# Tuning a minibinder against a bacterial oxidoreductase

The target is a bacterial oxidoreductase of the Gfo/Idh/MocA family, and the sequence used here may represent just one of its domains. The binding site spans helices, β-strands and the loops around them, mixing nonpolar side chains with charged ones.

Target sequence: MTLRWGIIGCGDVAERKGGPAIWGVKGSELVAVMRRDATKAEDFARRHGARRWYTKAEELLADPEVNAVYVATPPYLHHHYTVKAAEAGKHVMCEKPMAMNVQQCREMITACKEKGVFFRK

Starting binder, 85 residues long: DNDEMIEAFFRFLKEYARVNFGGIIPSTPENARLKKALDEFLEKIQKAIDELENGETVSEERQEELMDMFFYLAQGSASINPAPQ

A model of the two together, with the target as the first chain:
Amino acid sequence: MTLRWGIIGCGDVAERKGGPAIWGVKGSELVAVMRRDATKAEDFARRHGARRWYTKAEELLADPEVNAVYVATPPYLHHHYTVKAAEAGKHVMCEKPMAMNVQQCREMITACKEKGVFFRK
Amino acid sequence: DNDEMIEAFFRFLKEYARVNFGGIIPSTPENARLKKALDEFLEKIQKAIDELENGETVSEERQEELMDMFFYLAQGSASINPAPQ
């Protein structure tokens, strides 16, 4: 509906932390999930009602129905996927730790502001 | 439409905070401030949600205040219960 979420890194963290705030609240819906393991991505999508699943983040970021992205990968990938999602014009919600230092946090915030997207630590 | 987007985002932040900050704050003097901050955040963001739901607006100043409160909780919560990654 209003927030149409894609999850990059649909694993245990996503299921326990950000997921409930996506599929359990008014105004948000889960559209797509991505995980490199196709079997796990498909299983996550079926269990939580995502319309689509992907094995590459680029495919999820190209999905026109996705307007918000929740990044729940291992931390060393947070900066990479947050920047890519912002560059694709998506609102971005990134699991903590958001970045490894203050400079990385500034880069993520700047990318989100330049694309007109929401930012979350 | 913009107000609908903000309402949806606030509902996400509220539930995220309830699930991830609310159930894991140990009862210590240091954490008493985090618990009080969480209770205050949940109250204020719910009021903002109610106003938006009723067709009212929420000023950019209040939006920024709520985001600052959320950041404070997120940083404090990470110290208490860092998730293995």

All structures and outcomes here are model predictions, so experiments could tell a different story. Each design mutates the best binder so far, called the parent sequence, and is compared with it.

## 1. What do Tyr16Phe and Gln85Ser do?

With Tyr16Phe and Gln85Ser, the binder is about as likely to bind as before, by the model. Phe16, in its first helix, still rests against the target's Lys17 and Gly18 but lacks the hydroxyl that hydrogen-bonds to Glu95. At the binder's tail, Ser85 gives up a contact with the target's Pro75. Both interactions appear dispensable, and the parent sequence stays.

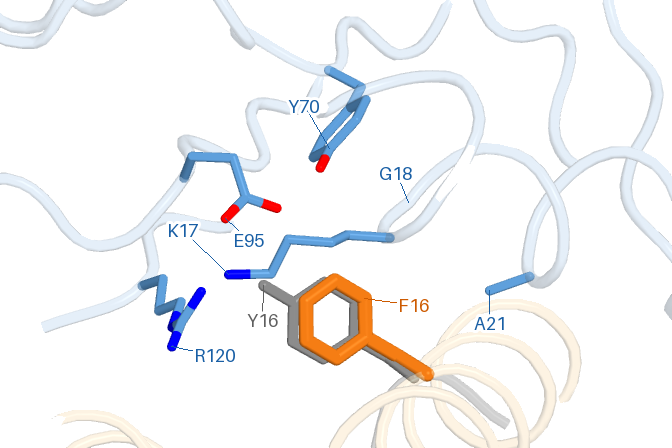
Tyr16Phe near the target's Lys17, Gly18 and Glu95, with the old side chain gray, the new one orange and target residues blue. Throughout, dashed lines are the polar contacts of just the one model drawn; some don't hold up in repeat predictions, and the text doesn't count them.

## 2. How do Phe71Leu and Pro82Phe fare?

Phe71Leu and Pro82Phe make binding more likely in the model, and both enter the parent sequence. Leu71, in the third helix, loses phenylalanine's contact with the target's Lys121, while loop position 82 has no lasting contact before or after. The binder's Arg11 gains the target's Val25, and its Phe70 leaves Arg120. These changes don't explain the gain or single out either mutation.

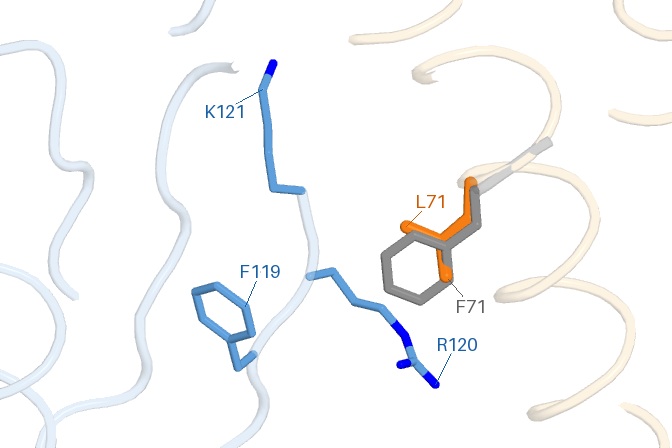
Phe71Leu beside the target's Phe119, Arg120 and Lys121.

## 3. What happens with Arg11Gln and Ser77Thr?

Arg11Gln with Ser77Thr is less likely to bind, by the model. Neutral glutamine removes a positive charge from beside the target's Lys26, but it also stops touching that lysine, keeping only Val25. Loop position 77 makes no consistent contact either way. Lost packing might matter, though the two mutations can't be separated.

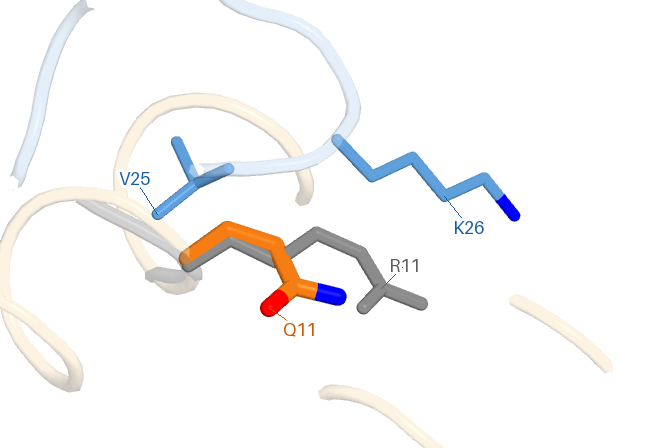
Arg11Gln next to the target's Val25 and Lys26.

## 4. Does Glu15Asp make a difference?

Glu15Asp leaves the binder far less likely to bind, and the model cannot place it with confidence. In the parent sequence, Glu15 lies against the target's Ala21 and Val25. Aspartate keeps the charge but is one carbon shorter and less suited to helices, so reach or helix stability may be what counts.

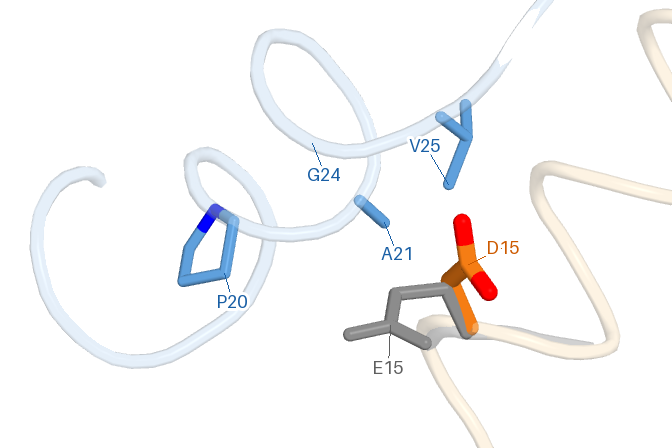
Glu15Asp, laid onto the parent's pose, near the target's Pro20, Ala21 and Val25.

## 5. What comes of Phe12Glu and Met67Phe?

After Phe12Glu and Met67Phe, predicted binding is much less likely, with no reliable bound arrangement. The binder's Phe12 normally sits among the target's Trp5, Ala21, Ile22 and Met93, whereas Met67 has no regular partner. Putting a charge into that greasy pocket is the likelier cause, although Phe67 may contribute.

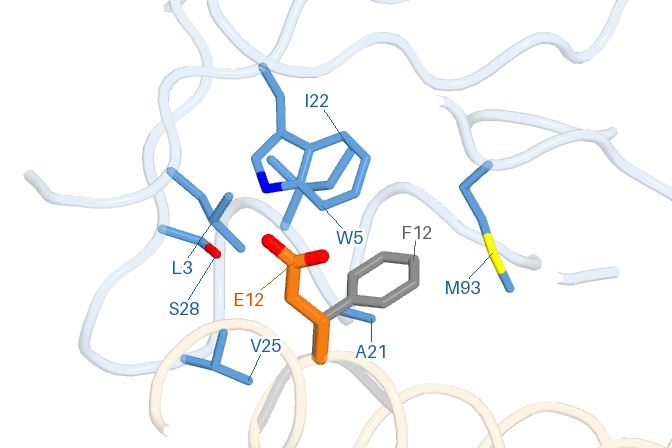
Phe12Glu, laid onto the parent's pose, among the target's Trp5, Ala21, Ile22 and Met93.

## 6. How does the binder take Asn20Trp and Leu71Glu?

Asn20Trp and Leu71Glu lower the modelled likelihood of binding. Trp20 still touches the target's Lys17, but trades asparagine's hydrogen bond with that residue's backbone for one with the backbone of Met98. Glu71 picks up the target's Val102 and a salt bridge to Arg106. The new contacts bring no net benefit, perhaps because the original hydrogen bond helps position the first helix.

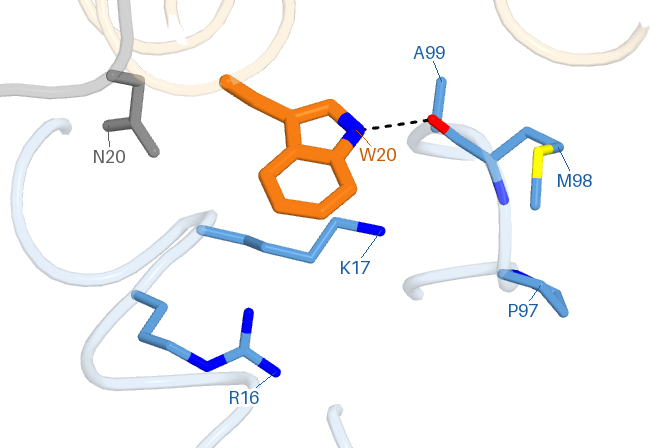
Asn20Trp near the target's Arg16, Lys17 and Met98.

## 7. What about Tyr16Lys and Met67Ile?

The design carrying Tyr16Lys and Met67Ile is far less likely to bind, according to the model. Lys16 forms a salt bridge with the target's Glu95 and touches Met93, but abandons Lys17 and Gly18. Ile67, like the methionine before it, holds no contact. The charge pair may be a poor substitute for a flat ring against the target's helix.

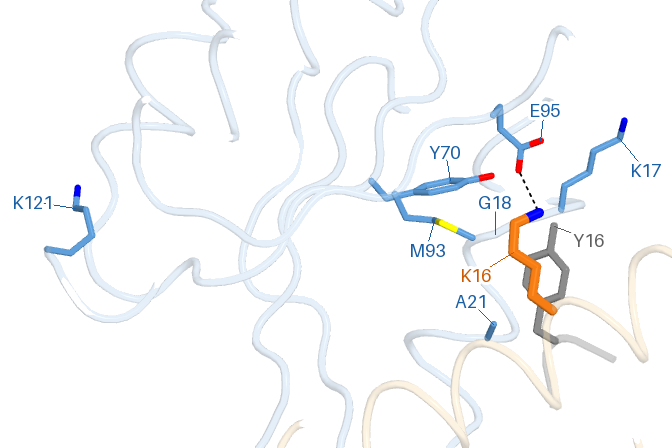
Tyr16Lys among the target's Lys17, Gly18, Met93 and Glu95.

## 8. What does Asn20Tyr change?

On its own, Asn20Tyr makes binding much less likely in the model. Tyrosine stays against the target's Lys17 but loses the backbone hydrogen bond, and a new salt bridge from the binder's Asp68 to the target's Arg106 doesn't compensate. Both aromatic replacements at position 20 lose that hydrogen bond, suggesting that the small amide fits best.

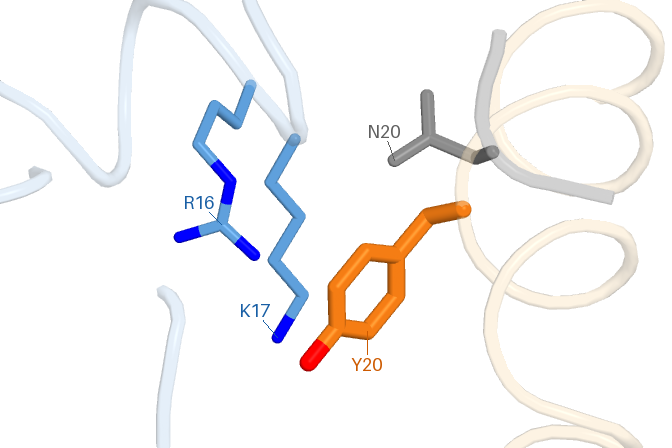
Asn20Tyr beside the target's Arg16 and Lys17.

## 9. Where do Glu4Tyr and Leu13Phe lead?

Glu4Tyr plus Leu13Phe gives a design the model considers less likely to bind. Tyr4 meets the target's Met1, where glutamate only grazed Thr2. Phe13 reaches the target's Met93, Phe118 and Arg120, which leucine did not. The binder's Phe9 also gains partners, while its Arg11 loses Val25. With so much added packing, the contacts offer no clear reason for the decline.

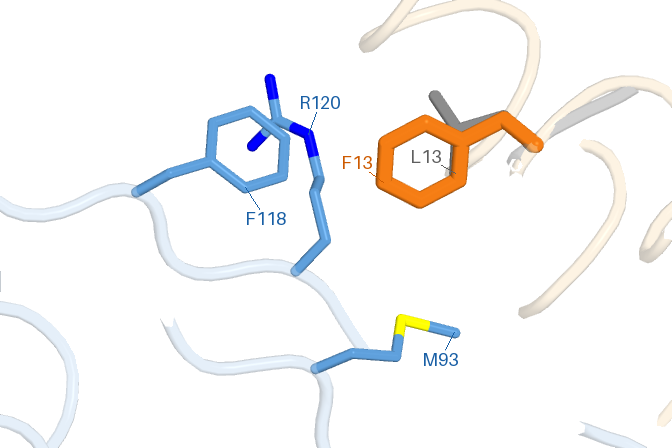
Leu13Phe facing the target's Met93, Phe118 and Arg120.

## 10. What is the effect of Ala78Val?

Ala78Val is more likely to bind, by the model, and becomes the parent sequence. Alanine had no stable contact from this binder strand, but valine rests on the target's Met93, and the pose shifts. The binder's Ser77 now forms a backbone hydrogen bond with the target's Lys96, its Tyr16 reaches Met93, and its Phe9 reaches Leu3. Branched valine favors β-strands, so it plausibly helps this segment pair with the target while adding nonpolar contact.

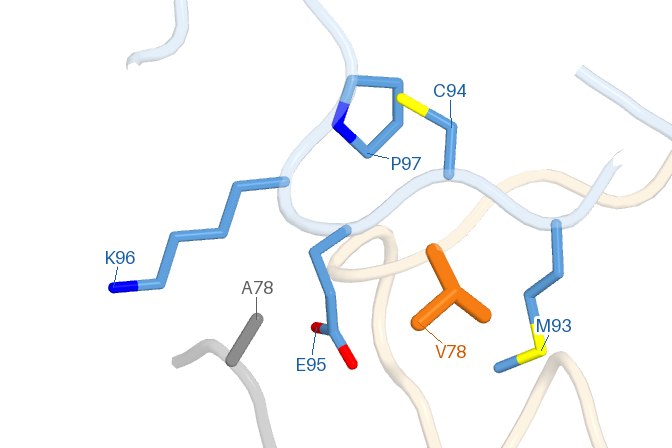
Ala78Val along the target's Met93 to Pro97, with the old binder laid onto the new pose.

## 11. How do Phe9Trp and Val78Ala play out?

With Phe9Trp and Val78Ala, the predicted chance of binding falls. Trp9 extends beyond the target's Leu3 to Trp5, Met93, Phe118 and Arg120, but Ala78 leaves Met93 and merely brushes Lys96. The pose moves, and the binder's Ser77 and Ser79 lose their backbone hydrogen bonds to the target's Lys96 and Cys94. This fits a role for valine in strand pairing, though tryptophan's own effect is unresolved.

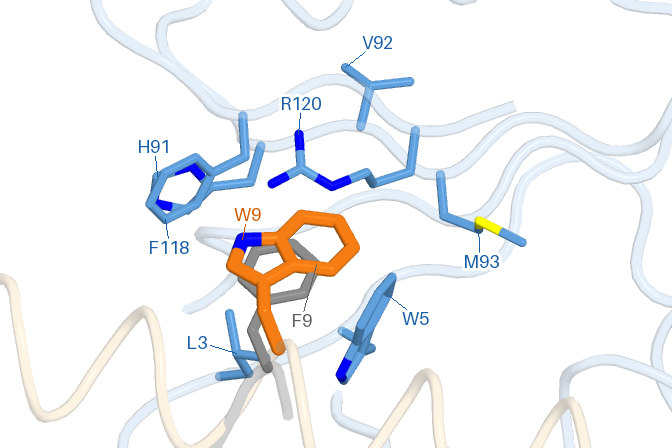
Phe9Trp near the target's Leu3, Trp5, Met93, Phe118 and Arg120.

## 12. What follows from Met5Phe and Leu71Phe?

Met5Phe and Leu71Phe raise the modelled likelihood of binding, and both are carried forward. Phe5 keeps methionine's contacts with the target's Thr2 and Leu3 and adds His91, although the binder's Phe9 loses Leu3 and its Ala83 loses Gly89. Position 71 returns to its starting residue without a persistent contact. The ring at position 5 is the more visible explanation, but it is never tested alone.

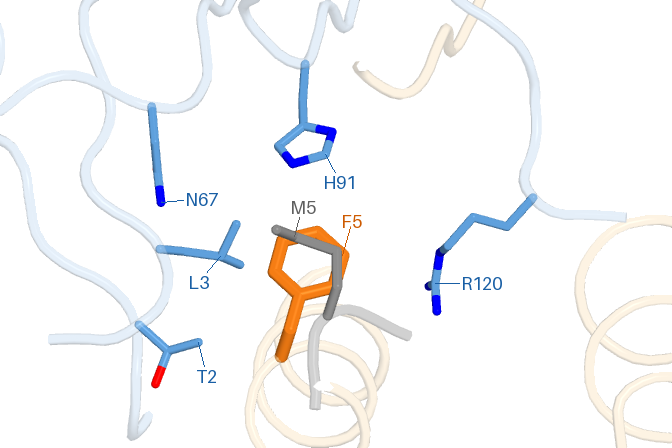
Met5Phe beside the target's Thr2, Leu3 and His91.

## 13. What do Arg11Asp and Ser77Arg bring?

Arg11Asp with Ser77Arg is about as likely to bind as the parent sequence, by the model, and is not adopted. Asp11 keeps the target's Val25 but drops both the packing and the charge repulsion with Lys26. Arg77 preserves the backbone bond to the target's Lys96 and touches Met98, while bringing a positive charge near Lys17. The effects may cancel, but contact with Lys26 from position 11 seems not to be essential.

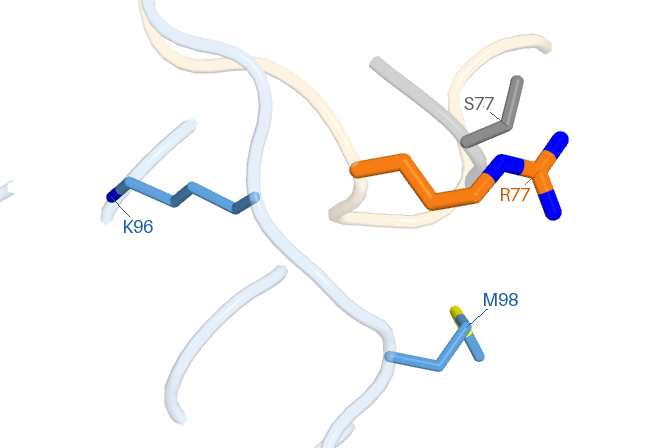
Ser77Arg near the target's Lys96 and Met98.

## 14. Does Glu4Ser matter?

Glu4Ser leaves the predicted likelihood of binding essentially unchanged, so the parent sequence stands. Both side chains only skim the target's Thr2, which suggests that this edge position needs neither glutamate's length nor its charge.

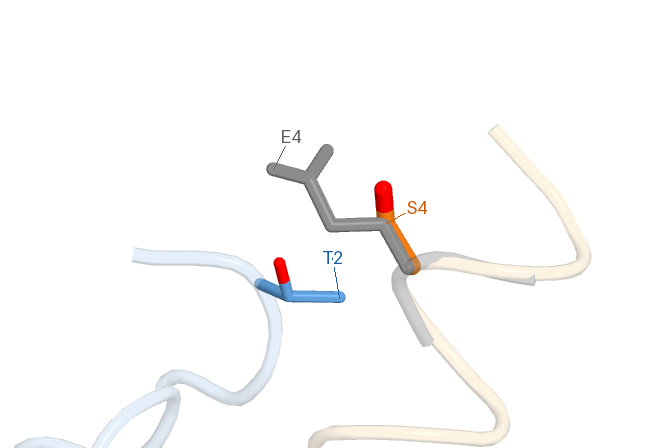
Glu4Ser next to the target's Thr2.

## 15. How do Arg11Lys and Gln75Glu compare with the parent?

Arg11Lys and Gln75Glu make the binder far less likely to bind, and the model finds no convincing placement. Lysine retains the charge of Arg11, which lay against the target's Val25 and Lys26, and loop residue Gln75 had no regular contact. Those contacts don't account for such a large effect from two modest mutations.

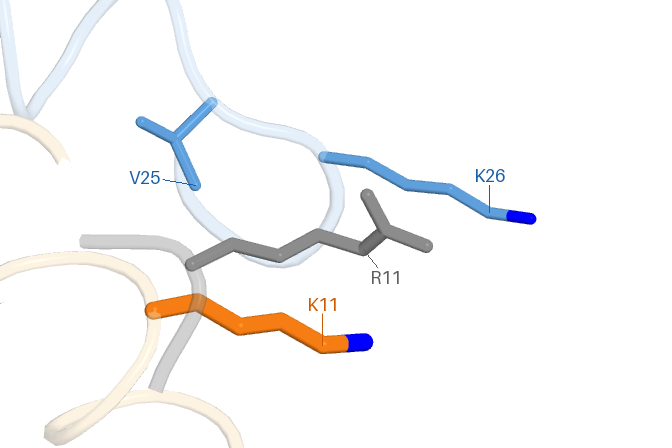
Arg11Lys by the target's Val25 and Lys26.

## 16. What does Tyr16Arg do?

With Tyr16Arg alone, binding is much less likely by the model. Arginine keeps the contacts with the target's Lys17, Gly18 and Met93 and turns the hydrogen bond with Glu95 into a salt bridge, while the binder's Arg11 slips off Val25. Since phenylalanine was tolerated earlier, the position probably wants a neutral ring. A positive charge may be costly to bury so close to Lys17.

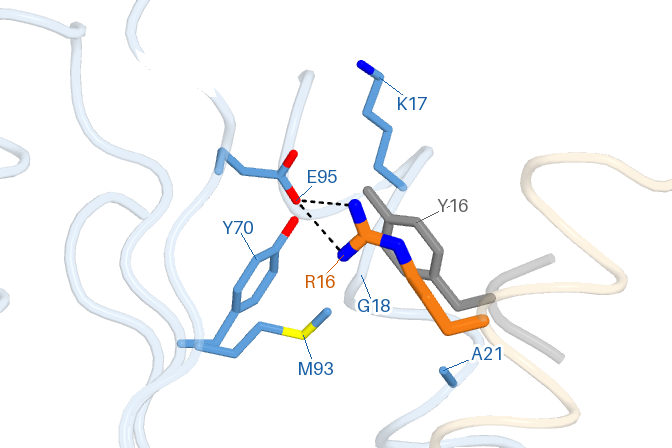
Tyr16Arg among the target's Lys17, Gly18, Met93 and Glu95.

## 17. What happens with Glu15Trp and Tyr16Gln?

Combining Glu15Trp and Tyr16Gln sharply reduces the predicted chance of binding and leaves the pose uncertain. Tryptophan adds bulk where Glu15 met the target's Ala21 and Val25, and glutamine removes the ring that covered Lys17, Gly18 and Met93. Both positions have proved sensitive, so either mutation could be responsible.

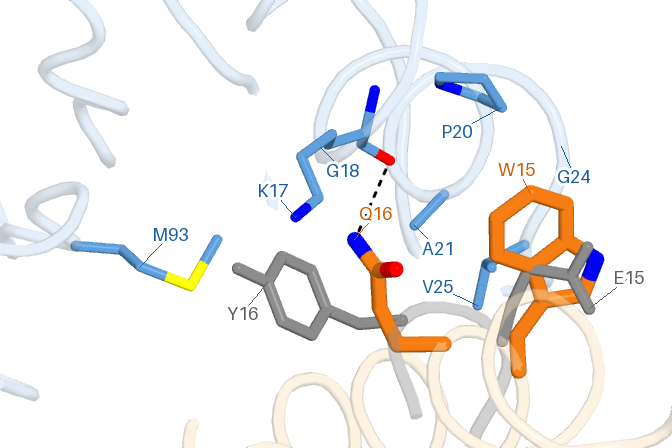
Glu15Trp and Tyr16Gln near the target's Lys17, Gly18, Ala21, Val25 and Met93.

## 18. How do Tyr16Lys and Ser79Leu fare together?

Tyr16Lys paired with Ser79Leu is far less likely to bind in the model, which settles on no dependable complex. Lysine again removes the ring facing the target's Lys17 and Gly18. Ser79 bonds to the target's Cys94 through its backbone, which leucine could in principle do too. Given the earlier results at position 16, lysine is the stronger suspect.

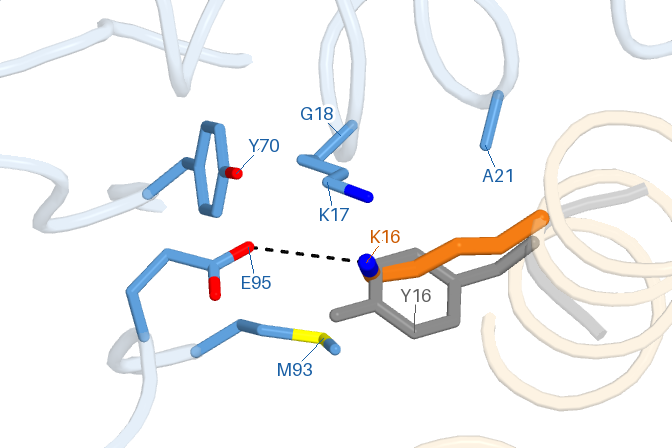
Tyr16Lys near the target's Lys17, Gly18, Met93 and Glu95.

## What does this target want from a binder?

The best binder is design 12, which differs from the start by Met5Phe, Ala78Val and Pro82Phe. By the model it is far more likely to bind than the starting sequence, and its interface is predicted with confidence.

Final sequence: DNDEFIEAFFRFLKEYARVNFGGIIPSTPENARLKKALDEFLEKIQKAIDELENGETVSEERQEELMDMFFYLAQGSVSINFAPQ

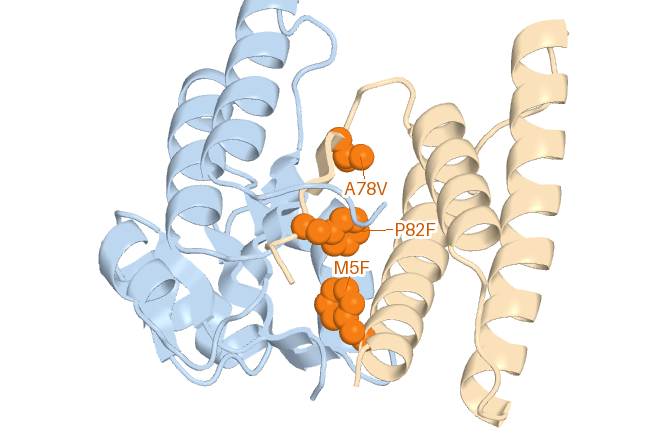
The final complex, with the target pale blue, the binder pale orange and side chains that differ from the start as orange spheres.

The predictions favor a binder that grips with both a helix and a strand. On the helix, they favor aromatic rings at position 5 against the target's Leu3 and His91, at 12 in the pocket around Trp5 and Ile22, and at 16 over Lys17 and Gly18. Glutamate suits position 15 beside Ala21 and Val25, and asparagine suits position 20, where it bonds to the backbone of Lys17. Position 4 accepts a small polar residue, while position 11 gives no simple rule.

Along the strand, the binder's Ser77, Ser79 and Asn81 pair backbone to backbone with the target's Lys96, Cys94 and Val92. The predictions favor branched, nonpolar valine at position 78, which joins Ile80 over the target's Met93. Just beyond, the binder's Phe82 now rests on the target's His91 and Phe119.

They disfavor a shorter side chain at 15, a positive charge at 16, bulky rings at 20 and probably a charge at 12. Extra contacts and new salt bridges are no guarantee of better predicted binding, particularly when they come at the expense of a well-placed ring or a backbone hydrogen bond.